The target is an HPt domain-containing protein from an unclassified Duganella, possibly just one domain of it: MATPVDPAFHDRLQVLRDKYAASVPERMAAIRDALVLCQGSLIPSHIEQLHHALHSVAGSAGSFGLAPLGDEARRIEQMVRGVLEAGAPWFGIEAAIHTLLQWADKDFGAGKIAAHD

The starting binder is a nanobody: QVQLVESGGGLVQAGGTLKLSCAASGSTDSINIMAWYRQAPGKQRELVASITFRDRTKYADSVKGRFTISKDNAENTLYLRMNSLKPEDTAVYYCKASTLEGGESVSYWGQGTQVTVSS

Structure prediction before any mutation:
Amino acid sequence: MATPVDPAFHDRLQVLRDKYAASVPERMAAIRDALVLCQGSLIPSHIEQLHHALHSVAGSAGSFGLAPLGDEARRIEQMVRGVLEAGAPWFGIEAAIHTLLQWADKDFGAGKIAAHD
Amino acid sequence: QVQLVESGGGLVQAGGTLKLSCAASGSTDSINIMAWYRQAPGKQRELVASITFRDRTKYADSVKGRFTISKDNAENTLYLRMNSLKPEDTAVYYCKASTLEGGESVSYWGQGTQVTVSS
Repeated sequence: MATPVDPAFHDRLQVLRDKYAASVPERMAAIRDALVLCQGSLIPSHIEQLHHALHSVAGSAGSFGLAPLGDEARRIEQMVRGVLEAGAPWFGIEAAIHTLLQWADKDFGAGKIAAHD
Repeated sequence: QVQLVESGGGLVQAGGTLKLSCAASGSTDSINIMAWYRQAPGKQRELVASITFRDRTKYADSVKGRFTISKDNAENTLYLRMNSLKPEDTAVYYCKASTLEGGESVSYWGQGTQVTVSS
């Protein structure tokens, strides 16, 4: 009887990816909450909170097999940084975030973490 | 609404030092960028230095190494320390604050303070 390849190594990688995917709703909620702060008062401290929430996803999602999520978060993060550092207009950022949130809710919403729609 | 009041201008000999101040009041928590501009007679107003909410600074090439922009958030005051002053630094210096209003950058300007550098 041939000794099987140790499946625990591959299972560990998938467990880490599944755990990250399960955290996506929480990460999206942080982005939404920061956007709500900006909508209430568009001031640098609120925009900085939004930047931090986007940066967290941009910096991590690709490492766990969710590069499209990370790439979109990075694109929006760069727009937000332009506001904070260069005086770029806020225009288009809210719409971009709403699109990201709708997409993430469809693919990673509660009850969908183990399956991709 | 932001109001800006400059002070600290004057006459100084070449090689001298001067410190400009700009006191901001009003909706100061909405300021994302502050800057110093200057305008010499017959010239366009030009950026001298800027500082963002995140403390990122930029300087005109003509002033790098001689001028330092800084701010005091507790006092809502912008500073420009000018060392090694030259006659070509002679200008009216203006404080500018940029805010976001309705998603657009809105600028507020001070009245300006005269700096004159004699040789």

Residues are numbered sequentially along each chain, with no antibody scheme. The site spans the target's helical P44, S45, I47, E48, H51, R81 and V83 to A86, along with loop residues L42, I43 and G87 to W90. All structures and binding outcomes here are computational estimates, and none has been measured.

## Position 31

The binder's I31, in CDR1, only grazes target P44. What does I31F do?

Computed binding drops sharply, and the model cannot place the mutant reliably. So faint an original contact does not explain the loss.

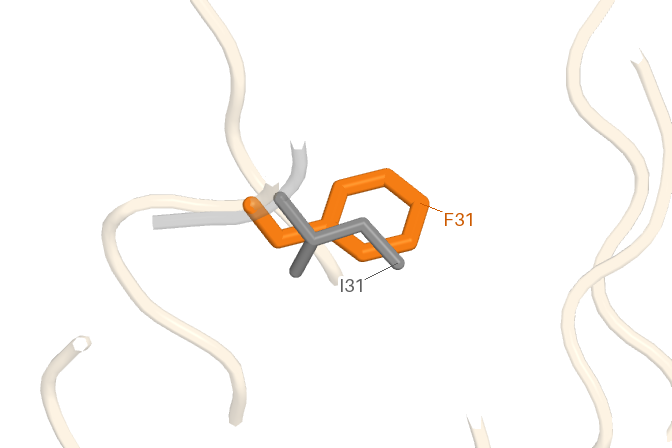
I31F, with the old side chain gray and the new one orange; no target residue, otherwise blue, is near enough to draw. Each close-up shows one of several predicted models, with close polar atoms joined by dashes; a bond that most other predictions lack is treated as absent in the text.

## Positions 52 and 100

In CDR2, T52 rests against target E85, while L100 in CDR3 meets the target's L42 and V83. How does T52D+L100Q fare?

It underperforms badly in silico, with no dependable pose. An acid beside E85 and a polar group on a hydrophobic patch could each be responsible.

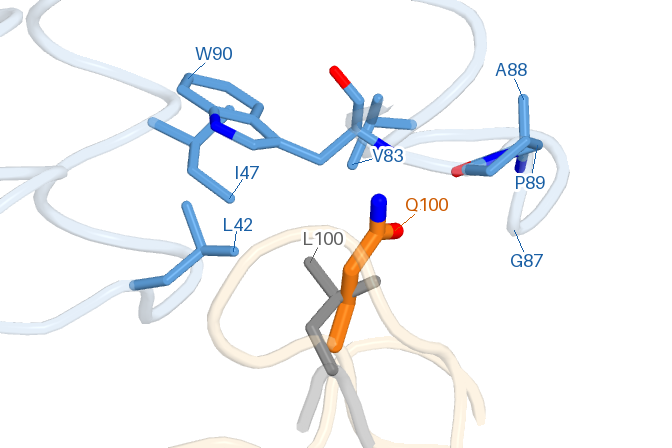
L100Q near target L42, V83 and W90.

## Positions 54 and 105

The binder's R54 forms salt bridges with target E48 and E85, and its S105 just brushes target G87. What follows from R54M+S105L?

Computed binding goes far down, and the placement is uncertain. Methionine cannot form salt bridges, a plausible cause, though S105L may contribute.

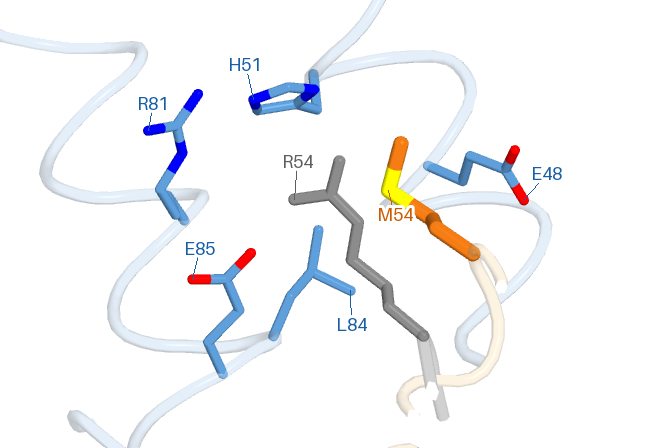
R54M near target E48, H51 and E85.

## Position 100

What if L100S alone shortens the side chain lying against target L42 and V83?

The mutant underperforms in silico and has no trustworthy pose. Serine is probably too small and polar to cover that hydrophobic surface.

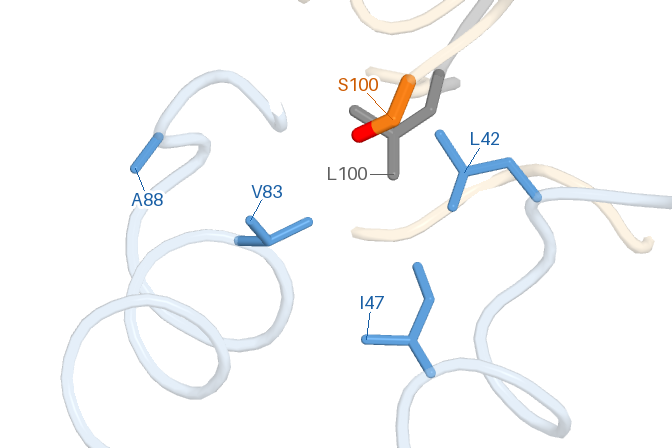
L100S near target L42, I47 and V83.

## Positions 54 and 100

R54Y+L100R removes the arginine paired with target E48 and E85 and puts one where leucine meets target L42 and V83. How does the exchange play out?

Computed binding falls steeply, leaving the complex poorly defined. The charge has left an acidic site for a greasy one, and either change could hurt.

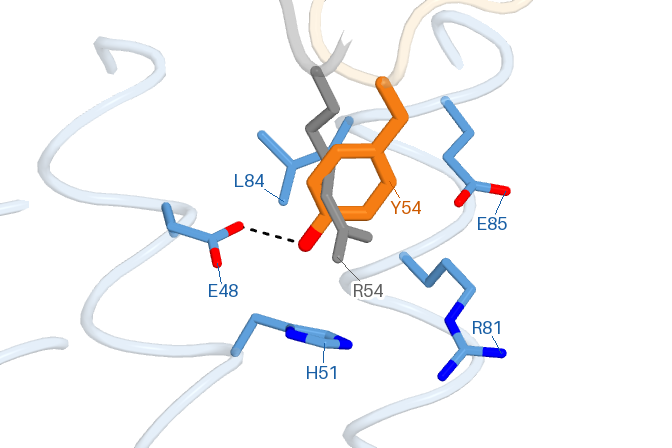
R54Y near target E48, H51 and E85.

## Positions 32 and 100

The binder's N32 touches target P44 and hydrogen-bonds to the backbone of V83, which L100 also contacts, along with target L42. What about N32S+L100F?

This mutant heavily underperforms in silico, without a reliable pose. Serine may miss the hydrogen bond, or the ring may fit poorly where leucine sat.

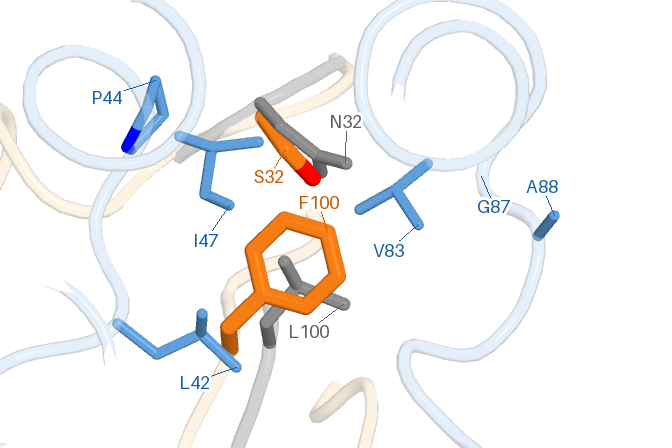
N32S+L100F near target L42, P44 and V83.

## Positions 29 and 103

The binder's D29 skims target I43 and P44, and its G103 shares a backbone hydrogen bond with target W90. Where does D29I+G103I lead?

Computed binding goes down, and no clear pose emerges. A branched residue may distort the loop at glycine's position, but the substitutions cannot be separated.

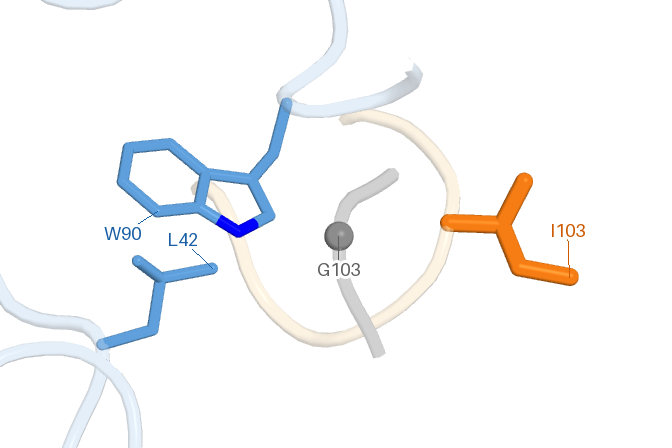
G103I near target L42 and W90.

## Positions 100 and 103

L100 contacts target L42 and V83, and G103 bonds to the backbone of target W90. What happens when L100E+G103D makes both acidic?

Computed binding goes down a long way, with the pose in doubt. Carboxylates are costly to strip of water, so this largely nonpolar surface probably suits them poorly.

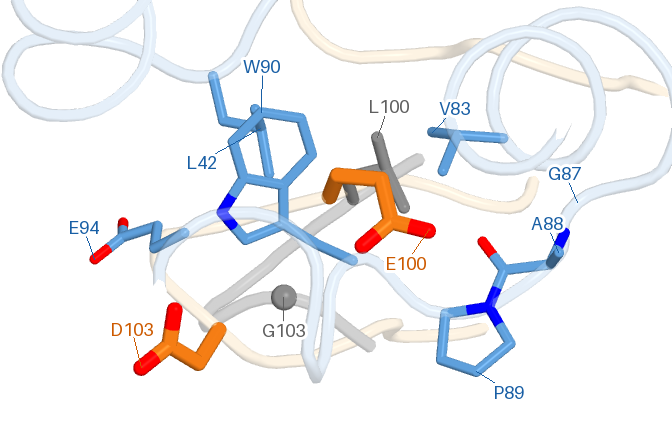
L100E+G103D near target L42, V83 and W90.

## Position 53

The binder's F53 lies against target P44 and S45. With target E48 nearby, what does F53K bring?

It underperforms by a wide margin in silico and cannot be placed with confidence. A flexible, charged chain seems a poor replacement for a flat ring against proline.

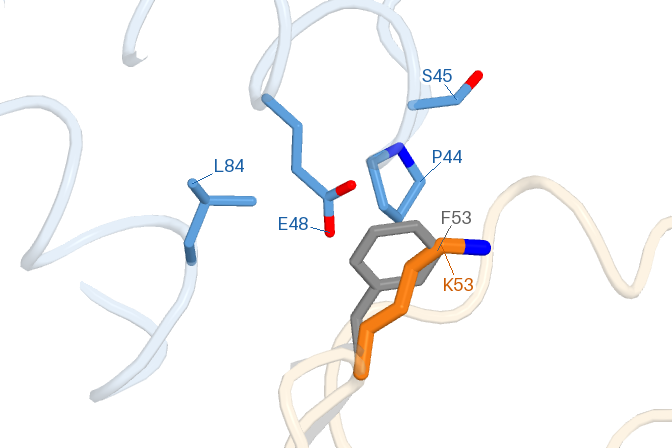
F53K near target P44, S45 and E48.

## Positions 52 and 53

T52 contacts target E85, and F53 covers target P44 and S45. How does T52D+F53Y compare?

Computed binding is much lower, and the pose is unsettled. Tyrosine keeps the ring, so suspicion falls on aspartate repelling E85, although neither substitution is tested alone.

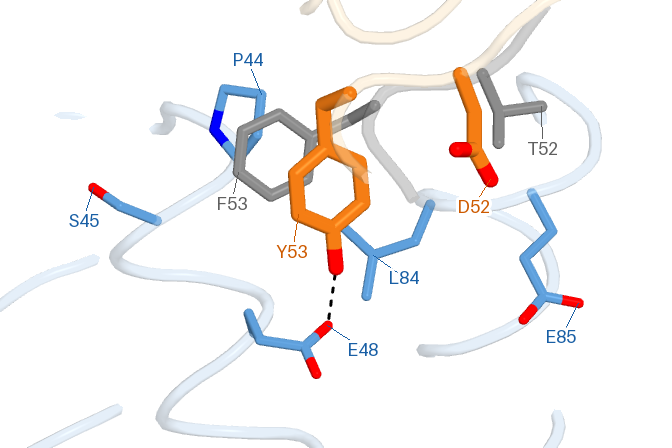
T52D+F53Y near target P44, E48 and E85.

## Positions 33 and 54

The binder's I33 leans on target E85 and A86, while R54 pairs with target E48 and E85. What is the effect of I33S+R54Q?

The mutant underperforms in silico, with no convincing pose. Lost packing, lost charge pairing or both may explain it. The starting sequence remains the best design so far.

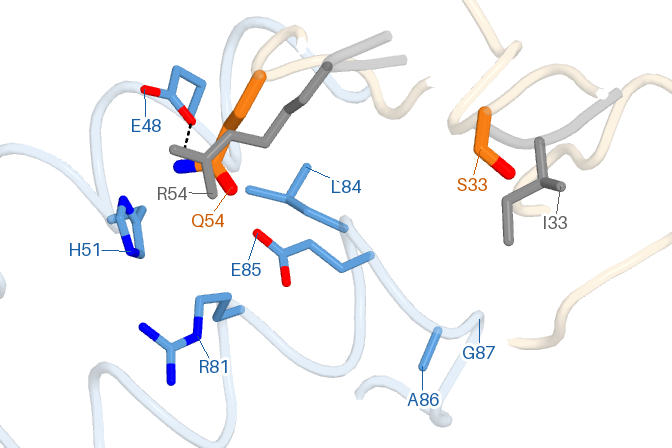
I33S+R54Q near target E48, E85 and A86.

## Position 105

The binder's S105 hardly reaches target G87. What does the much bulkier S105W do?

Computed binding goes up sharply, making this the best design so far. W105 lies against target G87 and hydrogen-bonds to the backbone of G87 and A88. Their minimal side chains probably leave room for a broad ring to approach the main chain.

Other contacts shift too. R54 gains packing and a hydrogen bond with target H51, and the binder's R56 reaches target E85. Meanwhile N32 loses its bond to target V83, I33 leaves target A86, and F53 leaves target S45.

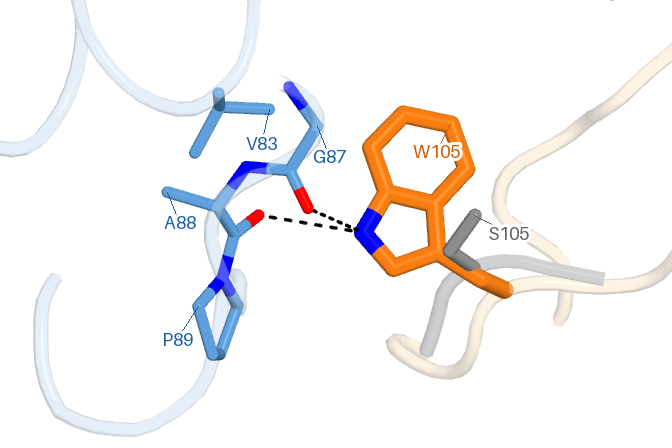
S105W near target V83, G87 and A88.

## Positions 31 and 32

With W105 carried forward, N32 still touches target P44, and I31 barely does. What comes of adding I31R+N32W?

Computed binding goes far down. W32 nestles against target I43, P44, I47 and L84, while R31 makes no lasting contact. These contacts do not explain the loss. Since I31F also underperforms, the binder may need its isoleucine, but tryptophan could also be too large.

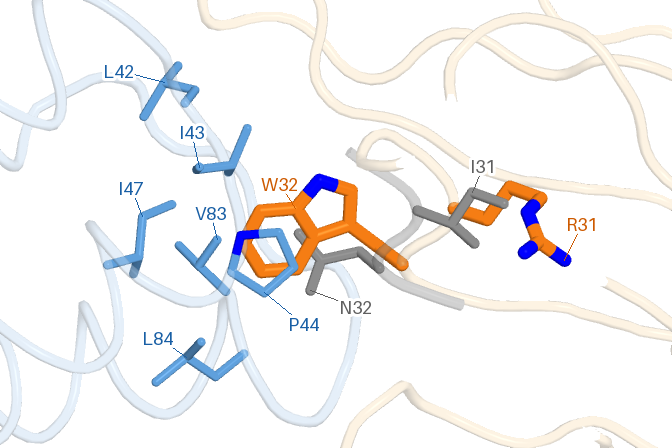
I31R+N32W near target I43, P44, I47 and L84.

## Positions 30 and 53

In the W105 design, the binder's S30 lightly touches target I43 and P44, and F53 sits on P44. How does S30T+F53D do?

It falls far behind in silico and lacks a reliable pose. S30T is conservative, so the likelier cause is replacing the ring with an acid near target E48.

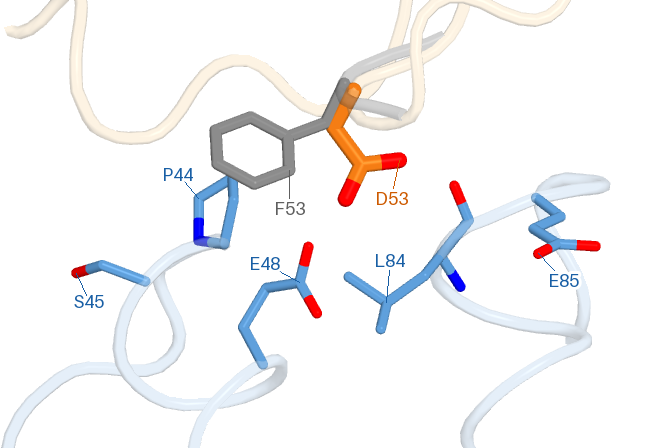
F53D near target P44, E48 and L84.

## Positions 32 and 53

Both N32 and F53 rest on target P44 in the W105 design. What does N32F+F53Y change?

The mutant outperforms that design in silico and becomes the best design so far. F32 settles among target L42, I43, P44, I47, V83 and L84. Y53 touches target P44, E48 and L84, and L100 now reaches target W90. Fuller burial of the hydrophobic patch is a likely reason, though neither substitution can claim the gain alone.

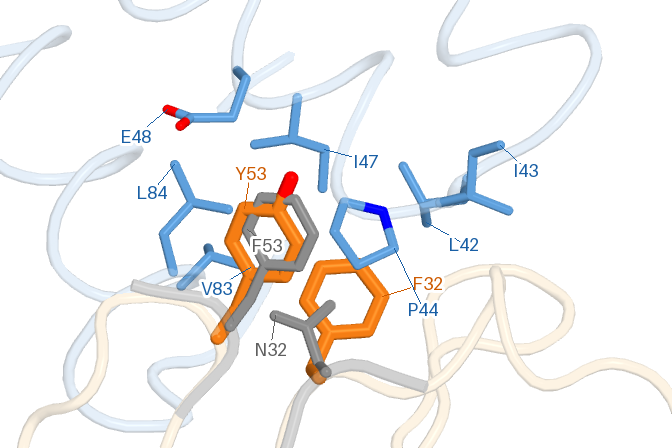
N32F+F53Y near target P44, I47, E48 and L84.

## Positions 32 and 53, with other side chains

F32 now covers the target's patch from L42 to I47 and across to V83 and L84, and Y53 meets target P44, E48 and L84. What about F32R+Y53H?

Computed binding plunges, and the pose becomes uncertain. Arginine would put charge in a hydrophobic patch, and histidine offers a smaller, more polar ring. Either could cost packing.

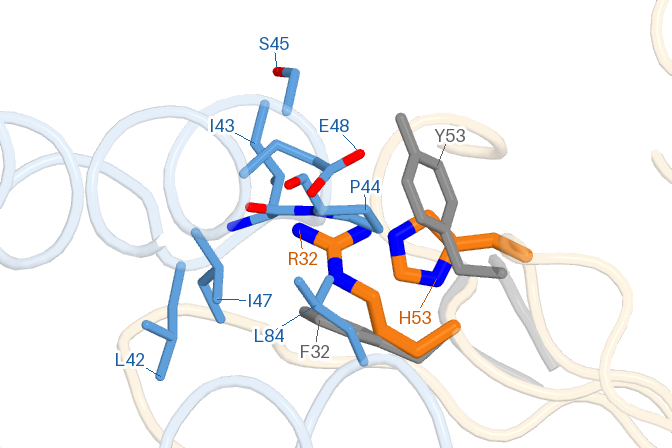
F32R+Y53H near target P44, I47, E48 and L84.

## What the target wants

The best design overall carries N32F+F53Y+S105W. It far outperforms the start in silico, and its interface is modelled with confidence: QVQLVESGGGLVQAGGTLKLSCAASGSTDSIFIMAWYRQAPGKQRELVASITYRDRTKYADSVKGRFTISKDNAENTLYLRMNSLKPEDTAVYYCKASTLEGGEWVSYWGQGTQVTVSS

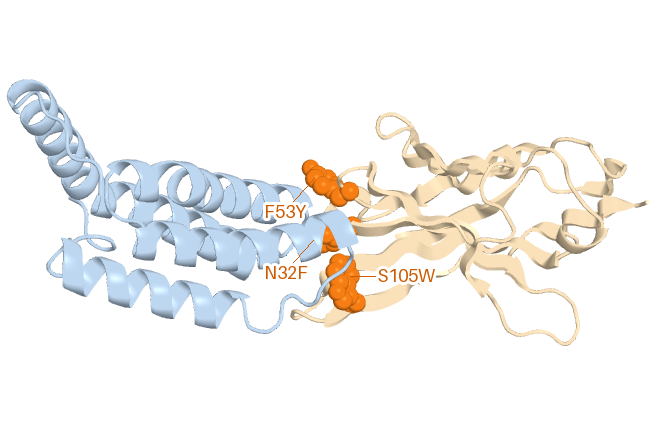
The final complex, with the target pale blue, the binder pale orange and side chains that differ from the start as orange spheres.

The predictions favor hydrophobic cover for the target's nonpolar surface: phenylalanine at binder position 32 amid L42, I43, P44, I47, V83 and L84, an aromatic ring at 53 over P44, and leucine at 100 against L42 and W90. Tryptophan at 105, which packs against and hydrogen-bonds to target G87 and A88, gives the only predicted gain traceable to a single substitution.

On the acidic side, they favor keeping the binder's R54 paired with target E48 and E85, and R56 paired with E85, even though both lie near the like-charged target R81. T52 also stays, resting on E85.

They disfavor a bulky aromatic at 31, lysine at 53 and serine at 100. On weaker evidence, from paired substitutions, they also argue against acids at 52 or 53, charge at 32 or 100, and giving up R54 or G103.